# Mutations in a minibinder against a Saganbacteria nucleotidyltransferase domain protein

The binder covers a largely helical surface on a polymerase beta nucleotidyltransferase domain-containing protein from Saganbacteria. This surface runs from a short strand along helices that present nonpolar side chains among scattered charges. The 86-residue minibinder meets it with its first two helices and their connecting loop.

Target sequence: MADNLKEKLVNYFSSQTKVKMAFLYGSYARKTPLFDSDVDIAIYLENGFTKKELNSIWDELISLLKKDVELLVLNDAKEAIAWSAIRGIPLIIRDRNLYTKYMLSVSSAAMDLNNDLEDIWAMKRRLANAQ

Starting binder sequence: SPIVKKLIKYFSLQFENLKKASELQEEPLTDNEVKVLADKAKEIIEVAEIMGESDEMIKLLEELLEAVEKRDVEEASKLIEKLLAQ

The two are predicted to dock like this:
């Protein structure tokens, strides 16, 4: 028996050409779902995507999976939420450069990395000036 | 050093994302992805040197940089695990 949740979703999104990238995240991606867990899915949409089109995807996913689905639209998501979602299992990535740029943007904002780097660069400047 | 360990952890998470994209498409890391990862590895090496990390740590980081440049994702994964276990 194959666990085909991921494969169903990959196949579904392969035909969804207006979805630029999609991820399975949350408990199903971690393989720790509770009995009543929603299937958490994040999508990044092409510009001009309508609410009707979004609702159609949502309904189709529920029908496909026969489970409740929580659908996150990455285009508008807060960076910490987006970073958590895209660390899941990728389902489709149509543009690797867009994905890399997006991933770096949300991860940098979500992680407290900027303060640490500023401290390190300040130290490097002090050491360079002392030499 | 806490800062070097933190930078390695952040690198690990970003690397995992790019690895998953490569695996999804059954294609190697792109030139852009290699450059991004290599630049980040070089930054970690520089910080490790400033913070006075052991020669062993710095050598592992240099091997990680080489693995990234060669697109050897399996070796890079092994090196990251070793670095995080420190």
């Amino acid at each position: 028996m194959a666990d085909n949740l991921k494969e169903k979703l990959v196949n579904y999104f392969s035909s969804q050409t207006k979805v630029k990238m999609a991820f399975l995240y949350g408990s199903y991606a971690r393989k720790t779902p509770l009995f009543d867990s929603d299937v958490d899915i994040a999508i990044y949409l092409e510009n001009g995507f309508t609410k009707k089109e979004l609702n159609s995807i949502w309904d189709e996913l529920i029908s496909l999976l026969k489970k409740d689905v929580e659908l996150l639209v990455l285009n508008d998501a807060k960076e910490a939420i987006a970073w958590s979602a895209i660390r899941g299992i990728p389902l489709i990535i149509r543009d690797r450069n867009l994905y890399t740029k997006y991933m770096l943007s949300v991860s940098s904002a979500a992680m407290d990395l900027n303060n640490d780097l500023e401290d390190i660069w300040a130290m490097k400047r002090r050491l360079a000036n002392a030499q | 050093s806490p800062i070097v360990k933190k930078l390695i952890k952040y690198f690990s998470l970003q690397f995992e994302n790019l690895k998953k994209a490569s695996e999804l498409q059954e294609e190697p890391l792109t030139d852009n992805e290699v450059k991004v990862l290599a630049d980040k590895a070089k930054e970690i090496i520089e910080v490790a040197e400033i913070m006075g990390e052991s020669d062993e740590m710095i050598k592992l980081l240099e091997e990680l940089l080489e693995a990234v440049e060669k697109r050897d994702v399996e070796e890079a994964s092994k090196l990251i695990e070793k670095l995080l276990a420190q």

All structures and binding effects described here are computed predictions, not measurements. Each mutant is built on and compared with the reference, the best design up to that point. Mutations are always in the binder, and the residues they contact are the target's.

## A21N + E33D

Binder Ala21, in helix 1, rests against target Arg96 and Tyr99. Glu33, in helix 2, forms a salt bridge with Arg96 and a hydrogen bond with Thr100. The mutant is predicted to bind far more weakly, and no reliable complex emerges. Asparagine may crowd the alanine's site, or aspartate may be too short for the salt bridge.

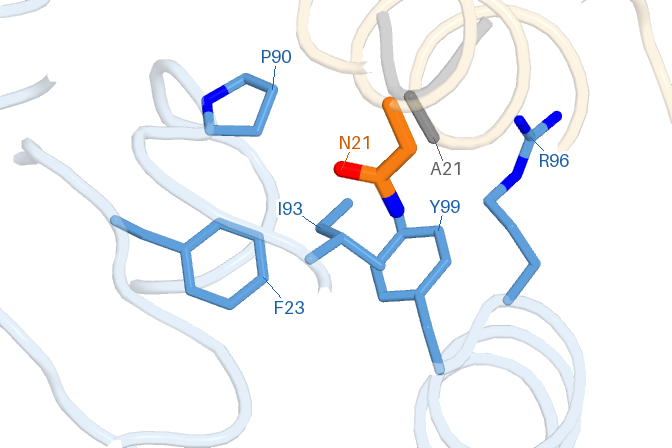
A21N overlaid on the reference pose near target Arg96 and Tyr99, with the old side chain gray, the new one orange and target residues blue. In every panel, a dashed line is a polar contact in that particular model; a bond that most other predictions lack is treated as absent in the text.

## L18D

Binder Leu18, in helix 1, lies against target Tyr99, Thr100 and Met103. By the model, the mutant is much less likely to bind. Its placement is uncertain, probably because a carboxylate is costly to bury in this mostly nonpolar patch.

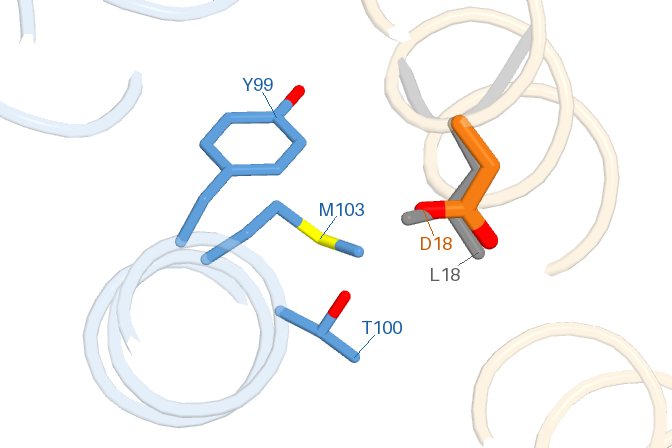
L18D overlaid on the reference pose beside target Tyr99, Thr100 and Met103.

## N17L

Binder Asn17 contacts target Trp83, Arg87 and Met103 and hydrogen-bonds to Tyr99 and the Ile86 backbone. The mutation is predicted to be neutral and is not kept. Leucine loses the side-chain hydrogen bonds, retains a backbone bond to Tyr99 and adds packing against Ile86, which may compensate.

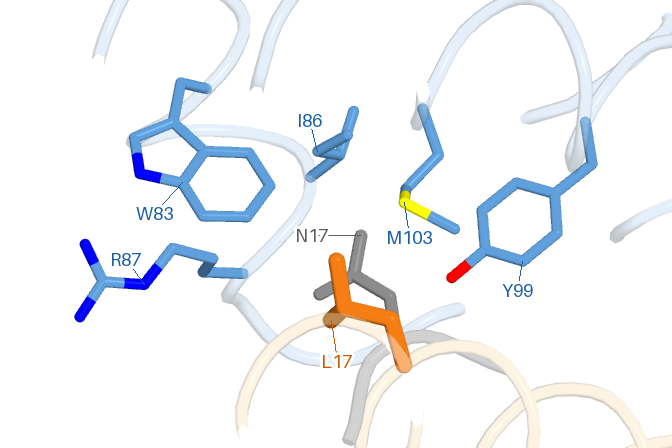
N17L among target Trp83, Ile86, Arg87, Tyr99 and Met103.

## K6R + E43Q

Binder Lys6, in helix 1, leans on target Asp116 and forms a salt bridge with it, while Glu43, in helix 2, has no persistent partner. This mutant outperforms the reference in silico and replaces it. Arg6 preserves the salt bridge, and Gln43 grazes Leu117. Binder Tyr10, Leu13 and Gln14 gain contacts with target Asp116, Met111 and Leu104, respectively, although Asn17 leaves Arg87. Helix 1 may sit more snugly, but neither mutation can be credited alone.

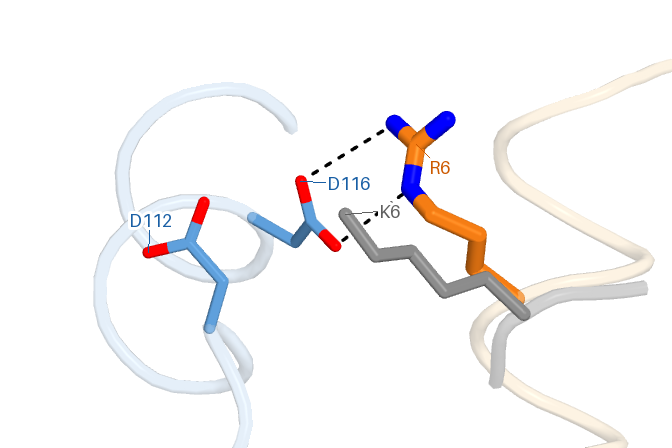
K6R beside target Asp112 and Asp116.

## L29N

Binder Leu29, in the connecting loop, only brushes target Arg96. Asparagine here is predicted to be strongly deleterious, leaving no dependable binding mode. So slight a contact does not explain the loss; leucine may instead support the binder's own loop.

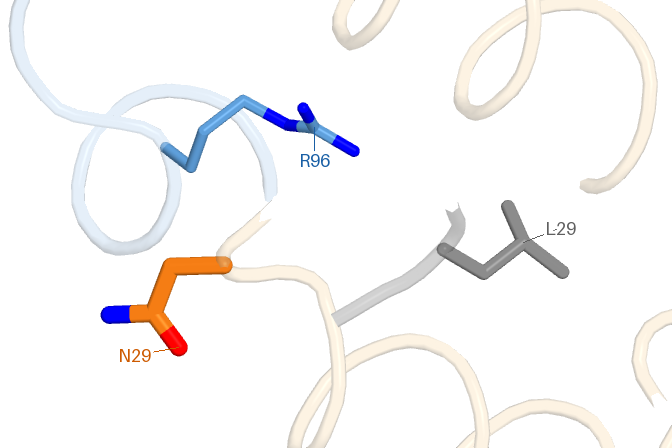
L29N overlaid on the reference pose near target Arg96.

## Y10N + E46R

Binder Tyr10 lies across target Met111, Asp112, Leu113 and Asp116, hydrogen-bonding to the last. Glu46, in helix 2, forms a salt bridge with Lys124. The pair is predicted to bind worse and is set aside. Asn10 reaches only Met111 and Leu113, and Arg46 brings a positive charge close to Lys124. Reduced coverage, repulsion or both could be responsible.

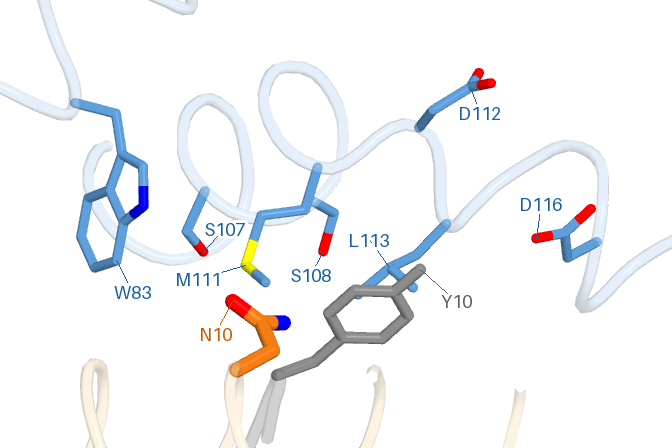
Y10N near target Met111, Asp112, Leu113 and Asp116.

## Q25N + K59R

Binder Gln25, at the end of helix 1, hydrogen-bonds to target Arg96 and the Ile93 backbone. Lys59, in helix 3, makes no lasting contact. The mutant is predicted to bind more tightly and becomes the reference. Asn25 only skims Ile93 and Arg96, Arg59 stays off the interface, and binder Gln14 loses target Leu104, so the contacts do not account for the gain.

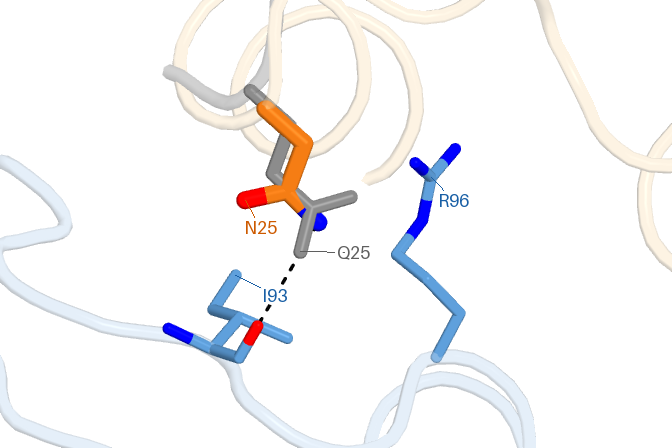
Q25N beside target Ile93 and Arg96.

## P28Y + T30F

In the binder's loop, Pro28 lightly touches target Arg96 and Thr30 rests against it. The mutant underperforms badly in silico, with no trustworthy docked arrangement. The aromatic rings may crowd this edge of the site, and losing proline may loosen the loop.

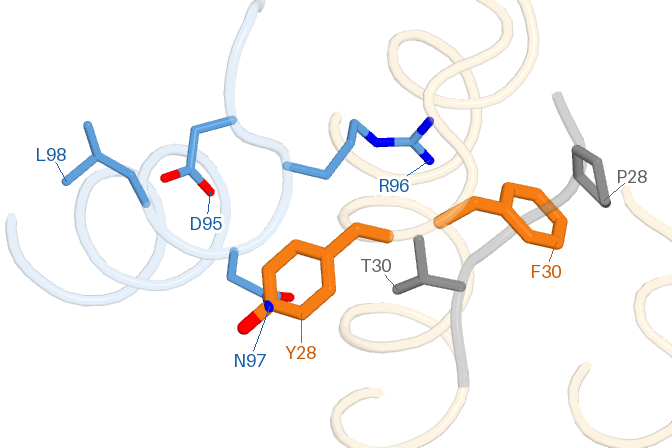
P28Y + T30F overlaid on the reference pose near target Asp95, Arg96, Asn97 and Leu98.

## N17Y + E46V

Binder Asn17 touches target Trp83 and Met103 and hydrogen-bonds to Ile86 and Tyr99, while Glu46 pairs with Lys124. Much weaker binding is predicted for this mutant. Tyr17 contacts Trp83, Arg87 and Met103 without those hydrogen bonds, Val46 disengages, and binder Tyr10 loses target Asp116. Since leucine is tolerated at position 17, the ring's bulk or the missing salt bridge is a likelier cause than the loss of asparagine's side-chain bonds.

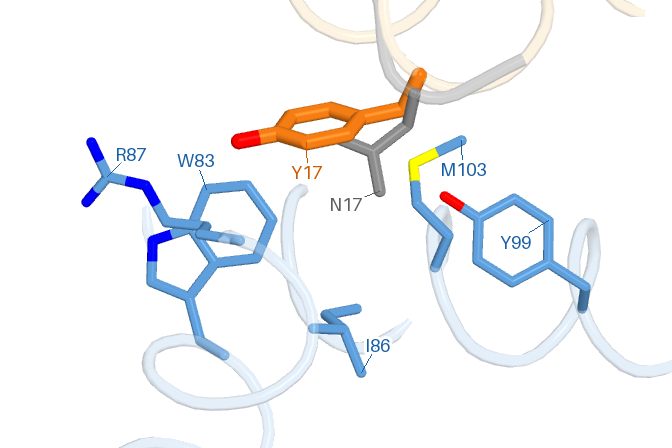
N17Y among target Trp83, Ile86, Arg87, Tyr99 and Met103.

## V47A

Binder Val47, in helix 2, sits against target Ile120. The mutant performs about as well as the reference in silico and is not adopted. Alanine still reaches Ile120, and binder Met51 shifts onto that residue from target Met123, perhaps making up for the smaller side chain.

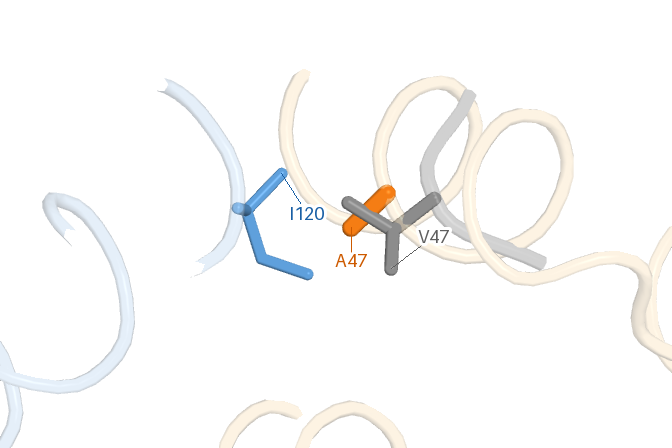
V47A beside target Ile120.

## N17I + E33Y

Binder Asn17 hydrogen-bonds to target Ile86 and Tyr99, and Glu33 engages Arg96 and Thr100. The model rates this mutant far less likely to bind and cannot place it with confidence. Tyrosine cannot form the salt bridge, and β-branched isoleucine may fit less readily than leucine does, but the effects are not separable.

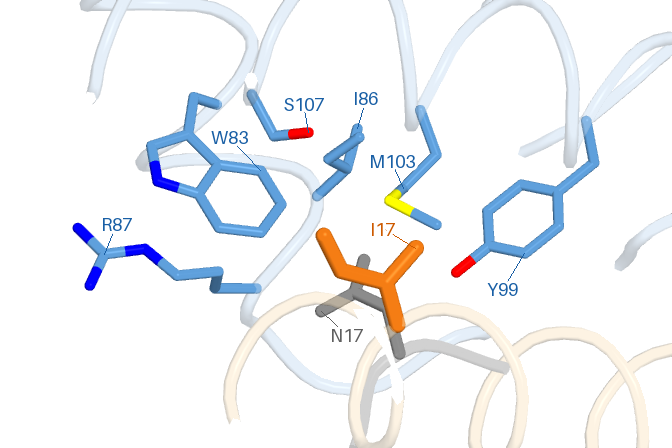
N17I overlaid on the reference pose near target Trp83, Ile86, Arg87, Tyr99 and Met103.

## R6I + N17D

Binder Arg6 forms a salt bridge with target Asp116, and Asn17 sits between Trp83, Tyr99 and Met103. Together the mutations are predicted to be highly deleterious. Ile6 has no stable contact, whereas Asp17 gains a salt bridge with Arg87 and a hydrogen bond with Trp83. These new bonds apparently fail to offset the lost Asp116 pairing, the cost of partly burying a charge, or both.

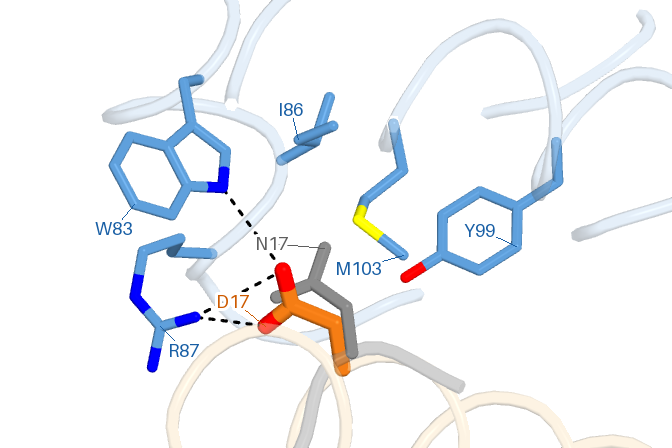
N17D among target Trp83, Ile86, Arg87, Tyr99 and Met103.

## R6A + L18I

Binder Arg6 pairs with target Asp116, and Leu18 contacts Thr100 and Met103. This combination is predicted to bind much worse. Ala6 touches only Leu113, Ile18 retains only Met103, and binder Tyr10 also loses target Asp116. A second large drop upon removing the charge at position 6 suggests that it matters, although isoleucine's shape may contribute.

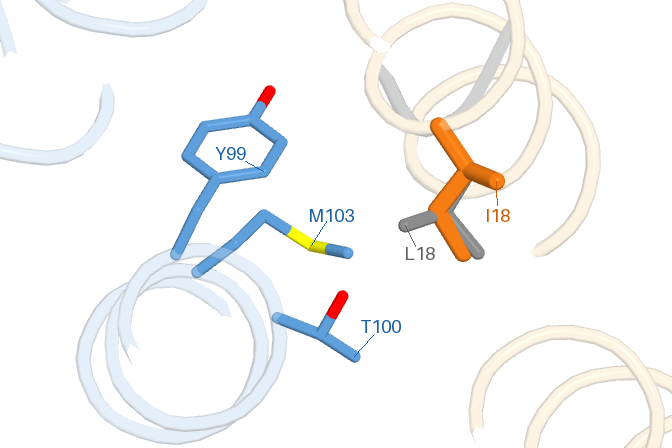
L18I beside target Tyr99, Thr100 and Met103.

## E33L + I50L

Binder Glu33 bonds with target Arg96 and Thr100, while Ile50, farther along helix 2, contacts Met123, Lys124 and Leu127. In silico, the mutant falls far below the reference and lacks a well-defined complex. Loss of the Arg96 salt bridge is a plausible cause, consistent with the aspartate and tyrosine variants at position 33, though each carries a second mutation.

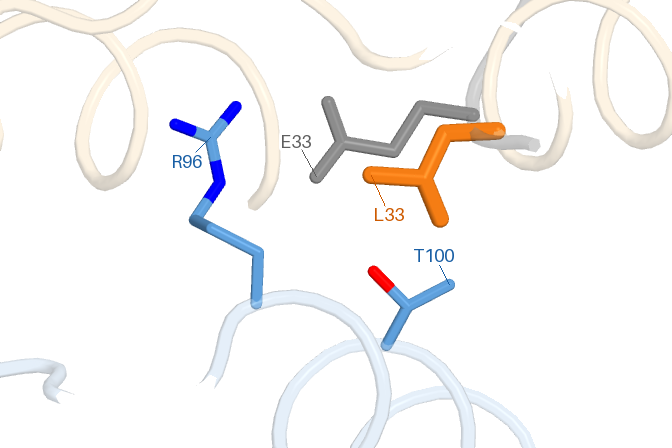
E33L overlaid on the reference pose beside target Arg96 and Thr100.

## Q14L

Binder Gln14, in helix 1, contacts target Met103 and Met111 and hydrogen-bonds to Ser107. The mutation is predicted to be beneficial and enters the reference. Leu14 settles against Met103 and Leu104. Binder Tyr10 gives up target Asp116 to hydrogen-bond with Ser107, and Arg6 gains a bond to the Met111 backbone. Leucine probably suits the nonpolar patch better, while Ser107 still has a polar partner.

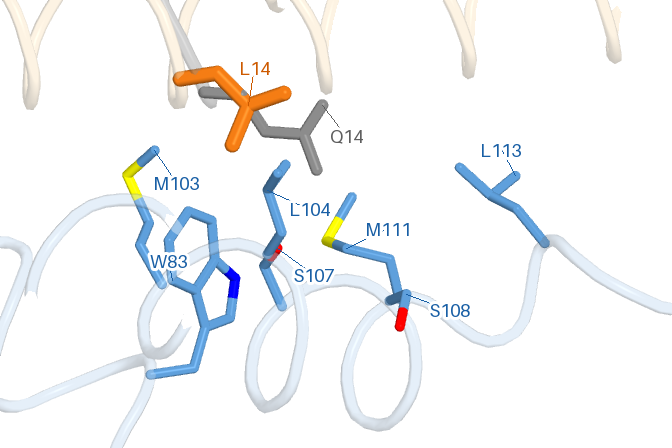
Q14L near target Met103, Leu104, Ser107 and Met111.

## E27K

Binder Glu27, in the loop, forms a salt bridge with target Arg96. Predicted binding is essentially unchanged, and the reference stands. Lys27 makes only glancing contact, while binder Asn25 gains a hydrogen bond to Arg96. That bond, together with Glu33, may make this salt bridge dispensable.

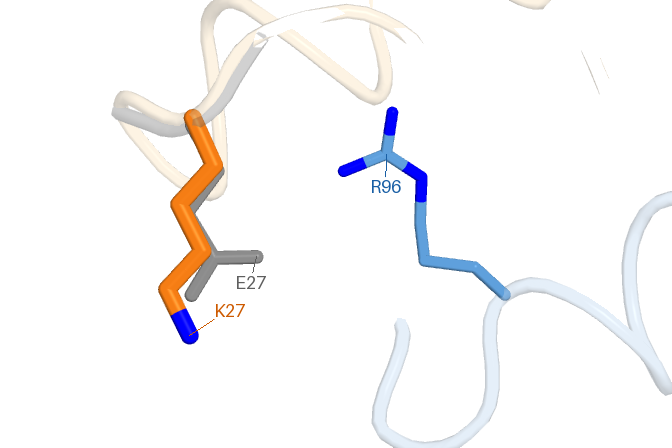
E27K beside target Arg96.

## Final design and target preferences

The best design carries K6R + Q14L + Q25N + E43Q + K59R. It is predicted to bind far better than the starting binder, with a confidently modelled interface.

Final binder sequence: SPIVKRLIKYFSLLFENLKKASELNEEPLTDNEVKVLADKAKQIIEVAEIMGESDEMIRLLEELLEAVEKRDVEEASKLIEKLLAQ

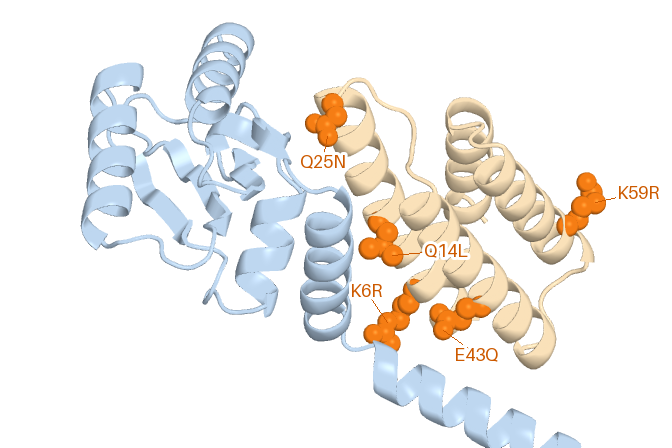
The final complex, with the target pale blue, the binder pale orange and side chains that differ from the start as orange spheres.

The predictions favor a nonpolar core on helix 1. Binder Leu14 and Leu18 cover the target's Tyr99, Met103 and Leu104, and Tyr10 spans Ser107, Met111 and Leu113. Position 17 accepts asparagine or leucine. Small Ala21 fits against target Arg96 and Tyr99, while Leu24, which is never varied, covers the strand from Pro90 to Ile93.

Around this core, the model favors complementary charges: a basic residue at binder position 6 for target Asp116, and glutamates at 33 and 46 for target Arg96 and Lys124. The support for these pairings comes from double mutants and is therefore indirect. Binder positions 27 and 47 tolerate lysine and alanine, respectively.

The clearest changes to avoid are aspartate at binder position 18 and asparagine at 29, each predicted to be strongly deleterious alone. Paired mutations also argue against aromatic residues at 28 and 30, and against tyrosine, isoleucine or aspartate at 17.